# Shaping a minibinder for a Corynebacterium DUF5318 protein

A lone tryptophan, set in a strand, is the most distinctive residue of this site on the DUF5318 domain-containing protein from Corynebacterium. The site spans helices, strands and loops, and mixes aromatic and aliphatic side chains with charged ones.

Target sequence: MVVYRNEISHQWERRMLLARWHRGSVKRDEICDADFLLVTAARFHGVPAGAPCPICDSEELRVVQWIHGEQLGRMSGTARSTEEIEQIAGTGREVTVHTVEVCPVCRWNHLLKAVTATAG

Starting minibinder, 75 residues: NRIRLSPRQLRRLLRDLMEYAEREGWSVSFVGEIAEGYAEEYLRTGDLDDLLRFIEVIASSPEAYEELVRRAQAQ

All structures and binding outcomes here are computational predictions, plausible guesses from a model and not measured results. Each round makes one or more replacements in the current lead, the best design so far.

## Binder helices 2 and 3 and the nearby loop

Q: Round 1 tries F54W in binder helix 3. The starting design has no reliable placement on the target, so its contacts are unknown. What does a larger ring do?

A: The variant ranks worse. It cannot be placed reliably either, so no contact explains the drop.

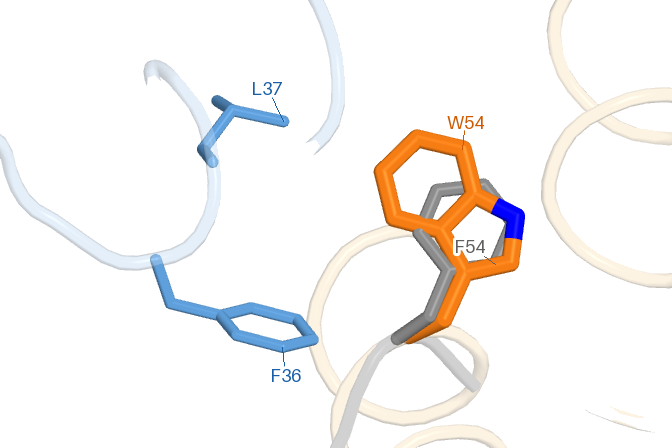
F54W near target Phe36 and Leu37, with the old side chain gray, the new one orange and target residues blue. Throughout, dashed lines are the polar contacts of just the one model drawn; the description keeps to bonds found in a majority of the models.

Q: Round 2 combines F54W with S27E in the binder loop before helix 2 and E33M within that helix. How does the trio fare?

A: It comes out behind in the prediction. The binding mode stays uncertain, and no single replacement can be blamed.

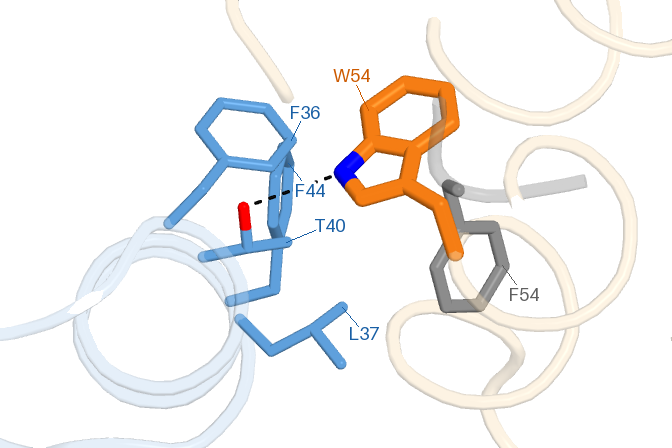
F54W in round 2, with target Phe36, Leu37, Thr40 and Phe44.

Q: Round 3 makes I34F in helix 2, with D50S and I58E in helix 3. What comes of adding a ring and relocating a negative charge?

A: The set is predicted to be deleterious, again without a dependable pose to show why.

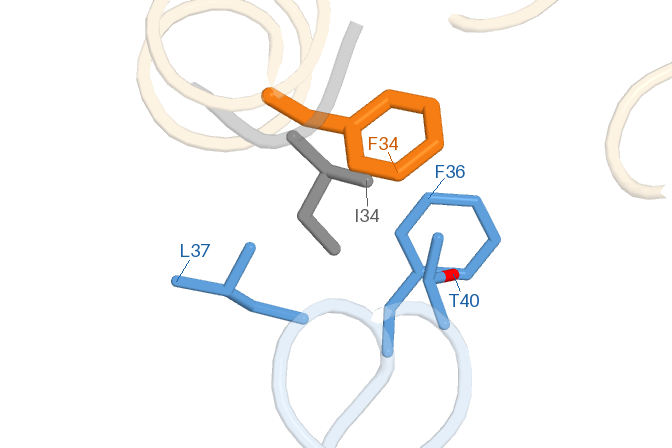
I34F with target Phe36, Leu37 and Thr40, the old binder overlaid on the new pose.

Q: Round 4 tests D50F alone, exchanging an acid in helix 3 for an aromatic ring. What is the effect?

A: This variant is inferior by the score, and its position on the target remains unresolved.

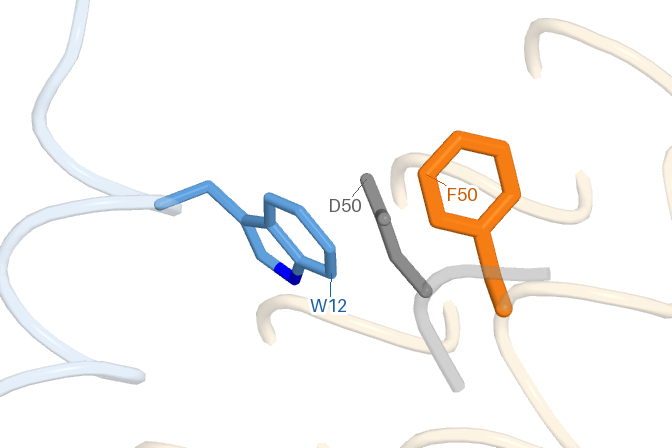
D50F with target Trp12, the old binder overlaid on the new pose.

Q: Round 5 makes two binder aromatics polar, through W26E in the loop and F30Q in helix 2, and adds D50I. Where does it rank?

A: It ranks worse, with no trustworthy contacts to interpret. The starting design is still the current lead.

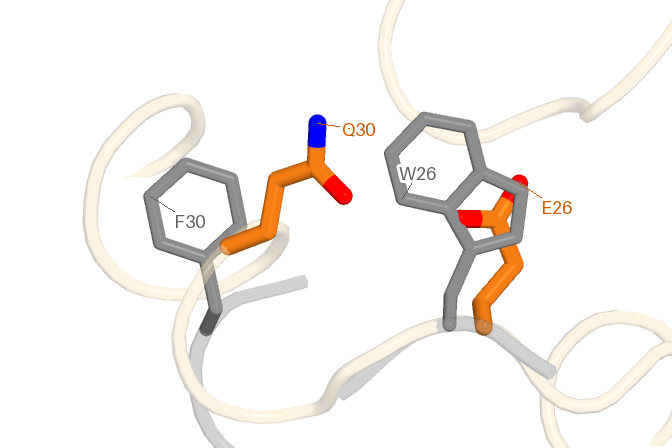
F30Q and W26E, the old binder overlaid on the new pose, with no target residue close enough to draw.

Q: Round 6 removes the side chain of binder Glu33 in helix 2 with E33G. What follows?

A: The design is predicted to bind far more tightly and becomes the current lead. It now adopts a well-defined pose, with Gly33 just grazing target Phe44 and His45. Glycine usually costs helix stability, but here it probably lets the helix approach rings that leave little room for a long side chain.

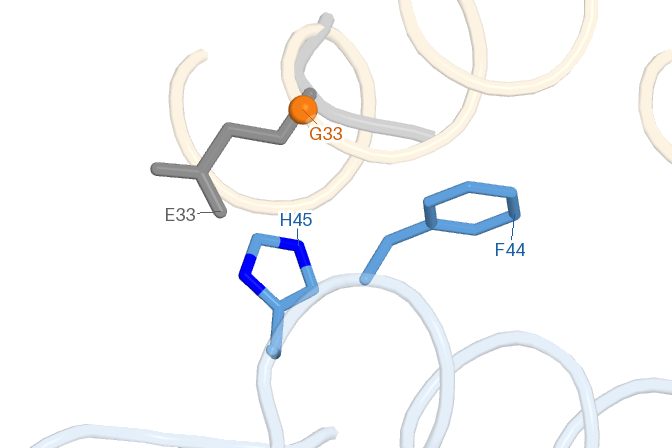
E33G beside target Phe44 and His45.

## Helix 3 opposite target Phe36

Q: Binder Asp50 lightly brushes target Phe36 and Arg43. What does D50Y do in round 7?

A: Weaker binding is predicted. Tyr50 rests against Phe36, while binder Ile34 gains target Leu37 and Ala41, and binder Glu36 gains target Phe44. However, binder Phe30 loses Leu37 and Ala41, and binder Ser29 loses its hydrogen bond to target Glu84. The bulky ring may shift the binder at the expense of more useful contacts.

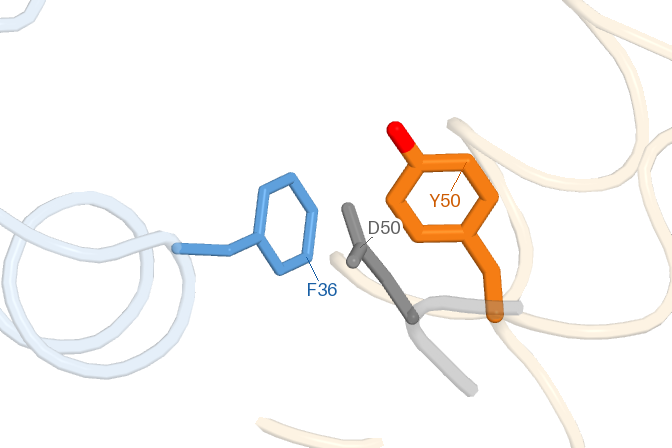
D50Y with target Phe36, the old binder overlaid on the new pose.

Q: Binder Arg53, one turn along helix 3, lies against target Phe36. How does R53I fare in round 8?

A: It falls far behind in the prediction, and the pose becomes uncertain. Arginine's long chain and flat, charged tip can cover an aromatic ring, which short, branched isoleucine may be unable to do.

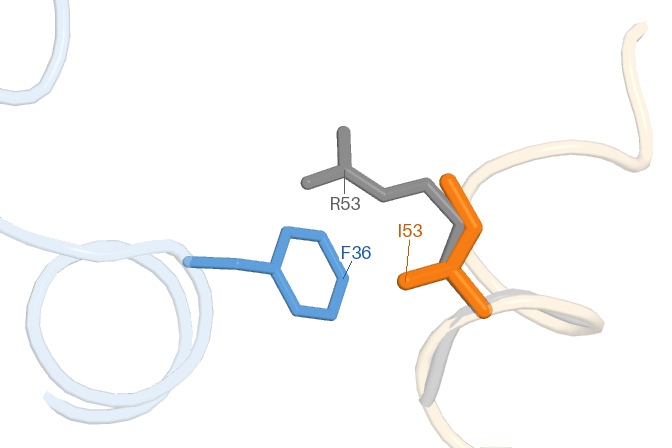
R53I with target Phe36, the variant superimposed on the earlier pose.

## Helix 2 and the binder's loops

Q: In the binder loop, Ser27 makes only glancing contact with target Arg80. What happens with S27W in round 9?

A: The replacement is predicted to be strongly deleterious. No reliable pose remains, perhaps because the loop cannot accommodate so large a ring against the target.

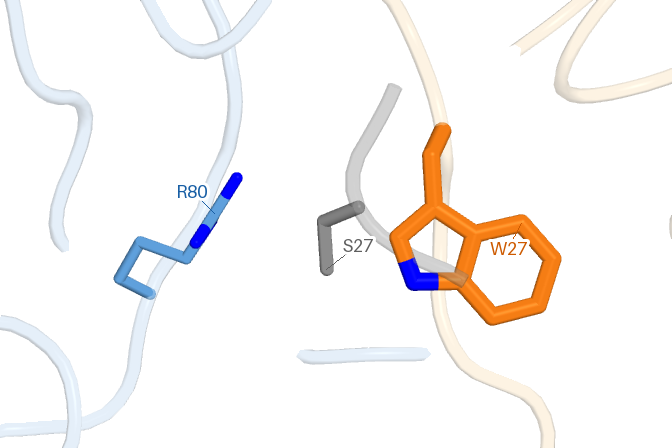
S27W with target Arg80, the variant superimposed on the earlier pose.

Q: Binder Phe30 nestles among target Leu37, Ala41, His45, Thr78 and Ala79, with a backbone hydrogen bond to His45. What does F30Q do on its own in round 10?

A: It ranks far worse, and the binder loses its defined placement. Flexible, polar glutamine is probably a poor substitute for a ring in this largely nonpolar pocket.

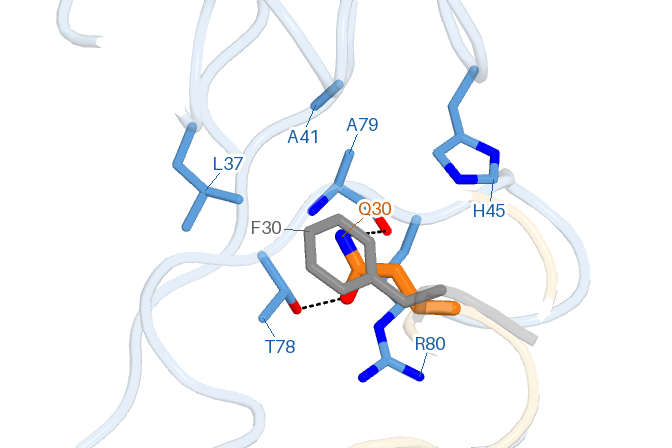
F30Q among target Leu37, Ala41, His45, Thr78, Ala79 and Arg80.

Q: Binder Leu43, in helix 2, has no lasting contact with the target. What comes of giving it a charge with L43R in round 11?

A: The change is predicted to be neutral and is not kept. Binder Arg43 finds no steady partner on the target either, which likely explains the indifference.

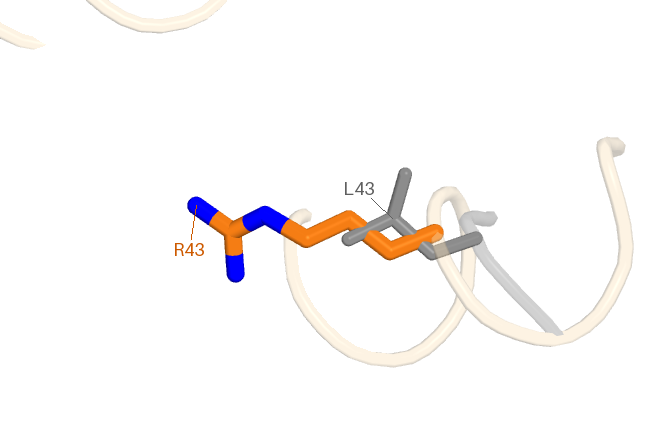
L43R, with no target residue close enough to draw.

Q: Round 12 returns to binder Ser27 and its faint contact with target Arg80. How does S27P compare with the current lead?

A: It comes out far ahead in the prediction and is carried forward with E33G. Pro27 fits against target Met75, Thr78 and Arg80. Its compact ring plausibly supplies nonpolar surface while stiffening the loop just before helix 2.

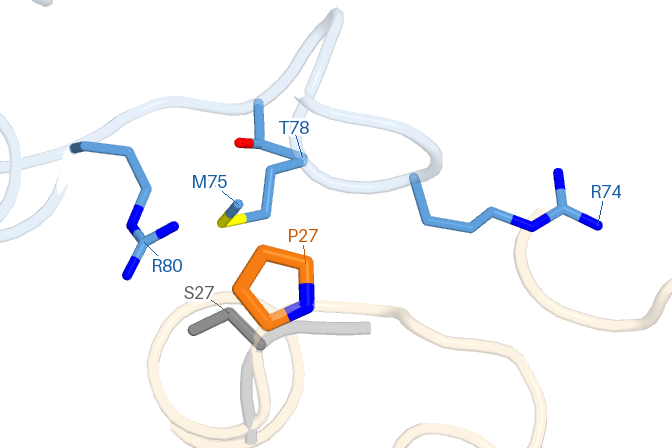
S27P with target Arg74, Met75, Thr78 and Arg80.

Q: Round 13 combines R4H, Y38L and S60D. Binder Arg4, in a loop, has no steady target partner. Tyr38 in helix 2 contacts target Phe36, Thr40 and Phe44 and hydrogen-bonds to Thr40, while Ser60, in another loop, skims target Arg74. What is the net effect?

A: The variant is superior by the score, and all three replacements enter the current lead. His4 stays unengaged, Leu38 keeps the packing on Thr40 and Phe44, and binder Ile34 gains target Ala41. Asp60 lies against Arg74 and forms a salt bridge with it. That charge pair is a plausible contributor, but no variant isolates it.

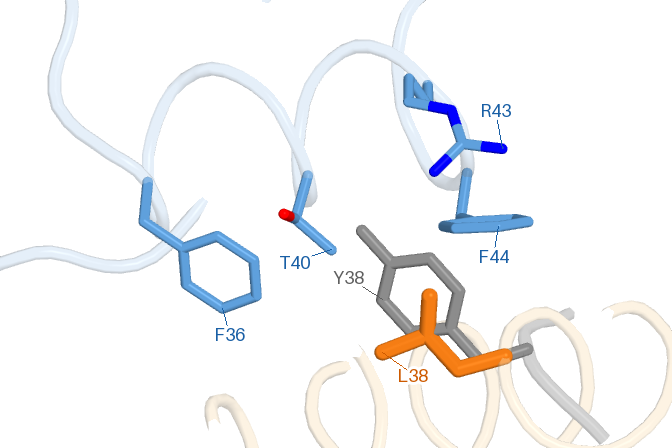
Y38L with target Phe36, Thr40, Arg43 and Phe44.

Q: Round 14 makes P27Q, L38H and E41D. Binder Pro27 meets target Met75, Thr78 and Arg80, Leu38 meets target Thr40 and Phe44, and Glu41 in helix 2 forms a salt bridge with target Arg43. How does this set do?

A: It is predicted to bind much more weakly, and its pose is unresolved. A looser loop, a more polar side chain beside Phe44 and a shorter acid could each contribute, though their shares cannot be separated.

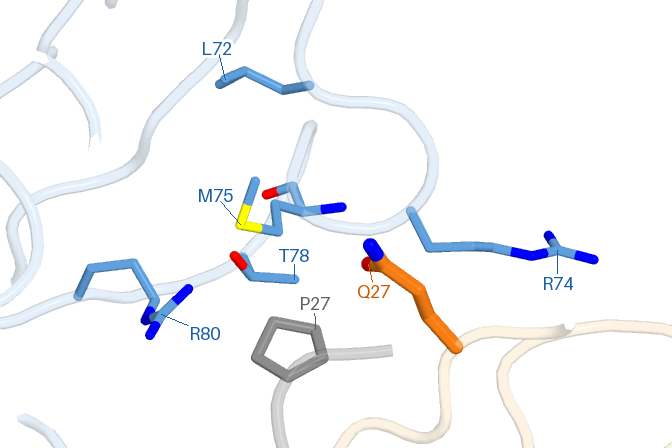
P27Q with target Leu72, Arg74, Met75, Thr78 and Arg80, the variant superimposed on the earlier pose.

## Around target Phe36 and Trp66

Q: In the current lead, binder Asp50 sits against target Phe36. What does D50V bring in round 15?

A: It ranks about level, so Asp50 stays. Val50 holds the same contact and binder Val57 also reaches Phe36, but binder Leu38 loses target Thr40. Given the earlier aromatic variants, size may matter more than charge here.

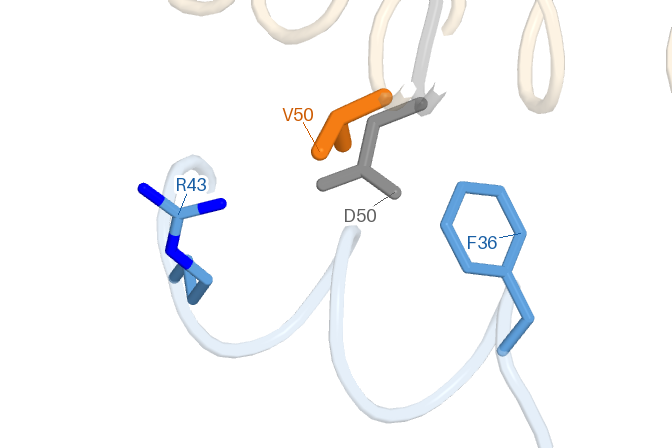
D50V with target Phe36 and Arg43.

Q: Binder Phe30 now touches target Trp66 as well as Leu37, Ala41, His45, Thr78 and Ala79. How does F30L, another hydrophobic side chain, fare in round 16?

A: By the score it is far inferior. Leu30 keeps the backbone hydrogen bond to His45 but packs against only His45 and Thr78. Elsewhere, binder Glu24 gains a backbone hydrogen bond to target Arg74, and binder Leu38 loses target Thr40. The pocket apparently needs the ring's reach and shape as well as its hydrophobicity.

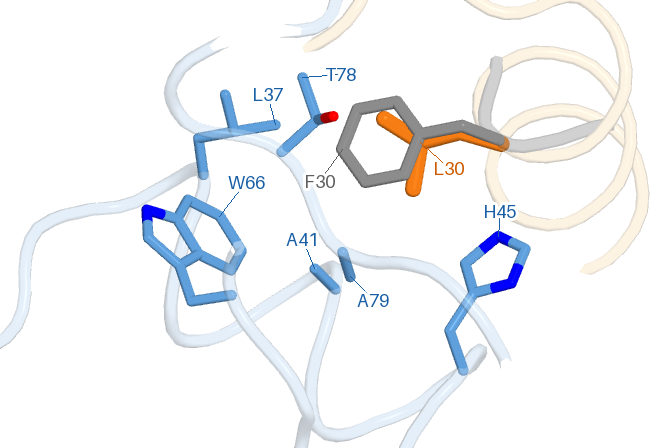
F30L among target Leu37, Ala41, His45, Trp66, Thr78 and Ala79.

## The polar rim and the binder's N-terminus

Q: Binder Ser29, early in helix 2, hydrogen-bonds to target Glu84. What does S29N do in round 17?

A: Predicted binding is about the same, and serine is retained. Asn29 also bonds to Glu84, suggesting that either small donor serves.

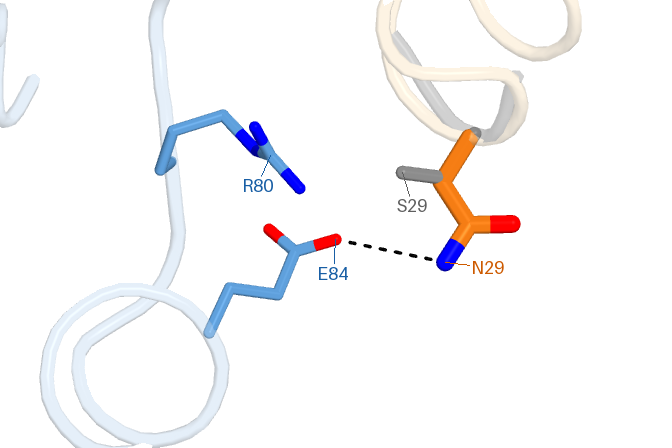
S29N with target Arg80 and Glu84.

Q: Round 18 replaces the same serine, the partner of target Glu84, with a longer amide. Where does S29Q land?

A: It comes out even in the prediction and is not adopted. Gln29 only grazes target His45, Arg80 and Glu84, so the lost hydrogen bond seems to contribute little.

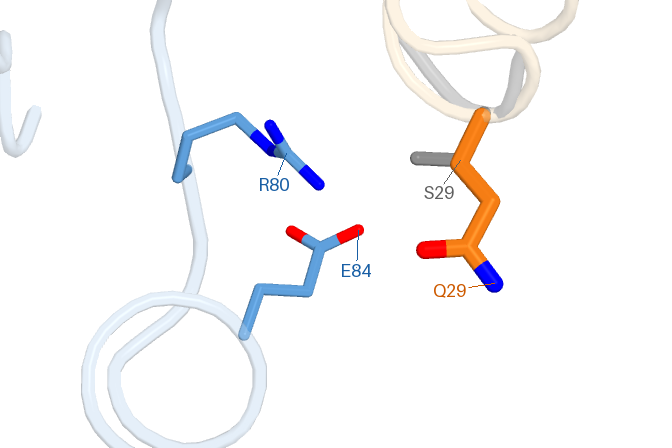
S29Q with target Arg80 and Glu84.

Q: Binder Ile3, in the N-terminal loop, makes no persistent target contact. What is the effect of I3L in round 19?

A: It is predicted to be neutral, leaving the current lead unchanged. Leu3 is equally unengaged, so its different branching probably matters little.

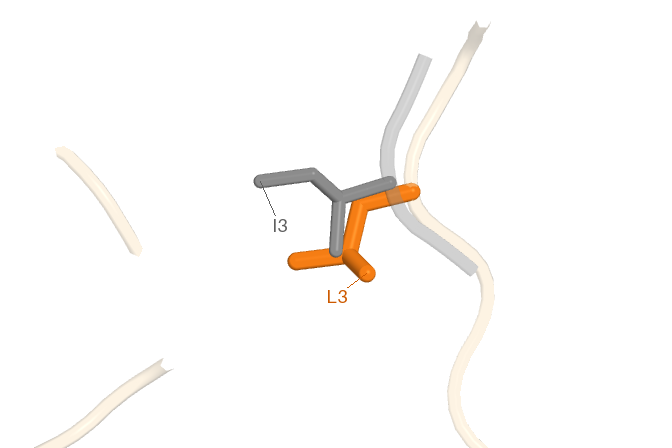
I3L, with no target residue close enough to draw.

## The whole interface

The best design overall comes from round 13. It carries R4H, S27P, E33G, Y38L and S60D, ranks far better than the start, and has a confidently predicted interface.

Final sequence: NRIHLSPRQLRRLLRDLMEYAEREGWPVSFVGGIAEGLAEEYLRTGDLDDLLRFIEVIADSPEAYEELVRRAQAQ

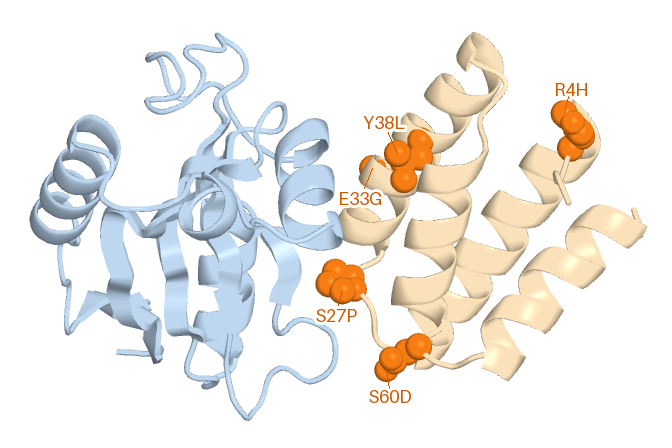
The final complex, with the target pale blue, the binder pale orange and side chains that differ from the start as orange spheres.

The predictions favor a binder anchored by phenylalanine at position 30, reaching between the target's helical residues Leu37, Ala41 and His45 and its strand residues Trp66, Thr78 and Ala79. They also favor glycine at 33, beside target Phe44 and His45, and proline at 27, against target Met75, Thr78 and Arg80. Binder Arg53 is preferred over isoleucine against target Phe36.

Hydrophobic side chains extend the modelled interface. Binder Trp26 meets target Arg74 and Thr78, binder Ile34 and Leu38 cover target Thr40 and Phe44, and binder Phe54 and Val57 cover target Leu37. Acids at binder positions 41 and 60 pair with target Arg43 and Arg74, although neither is tested alone.

Binder positions 3, 29 and 43 tolerate the replacements tried, and 50 accepts valine. The predictions argue against large aromatics at 27 or 50, tryptophan at 54, a long side chain at 33, and giving up the ring at 30.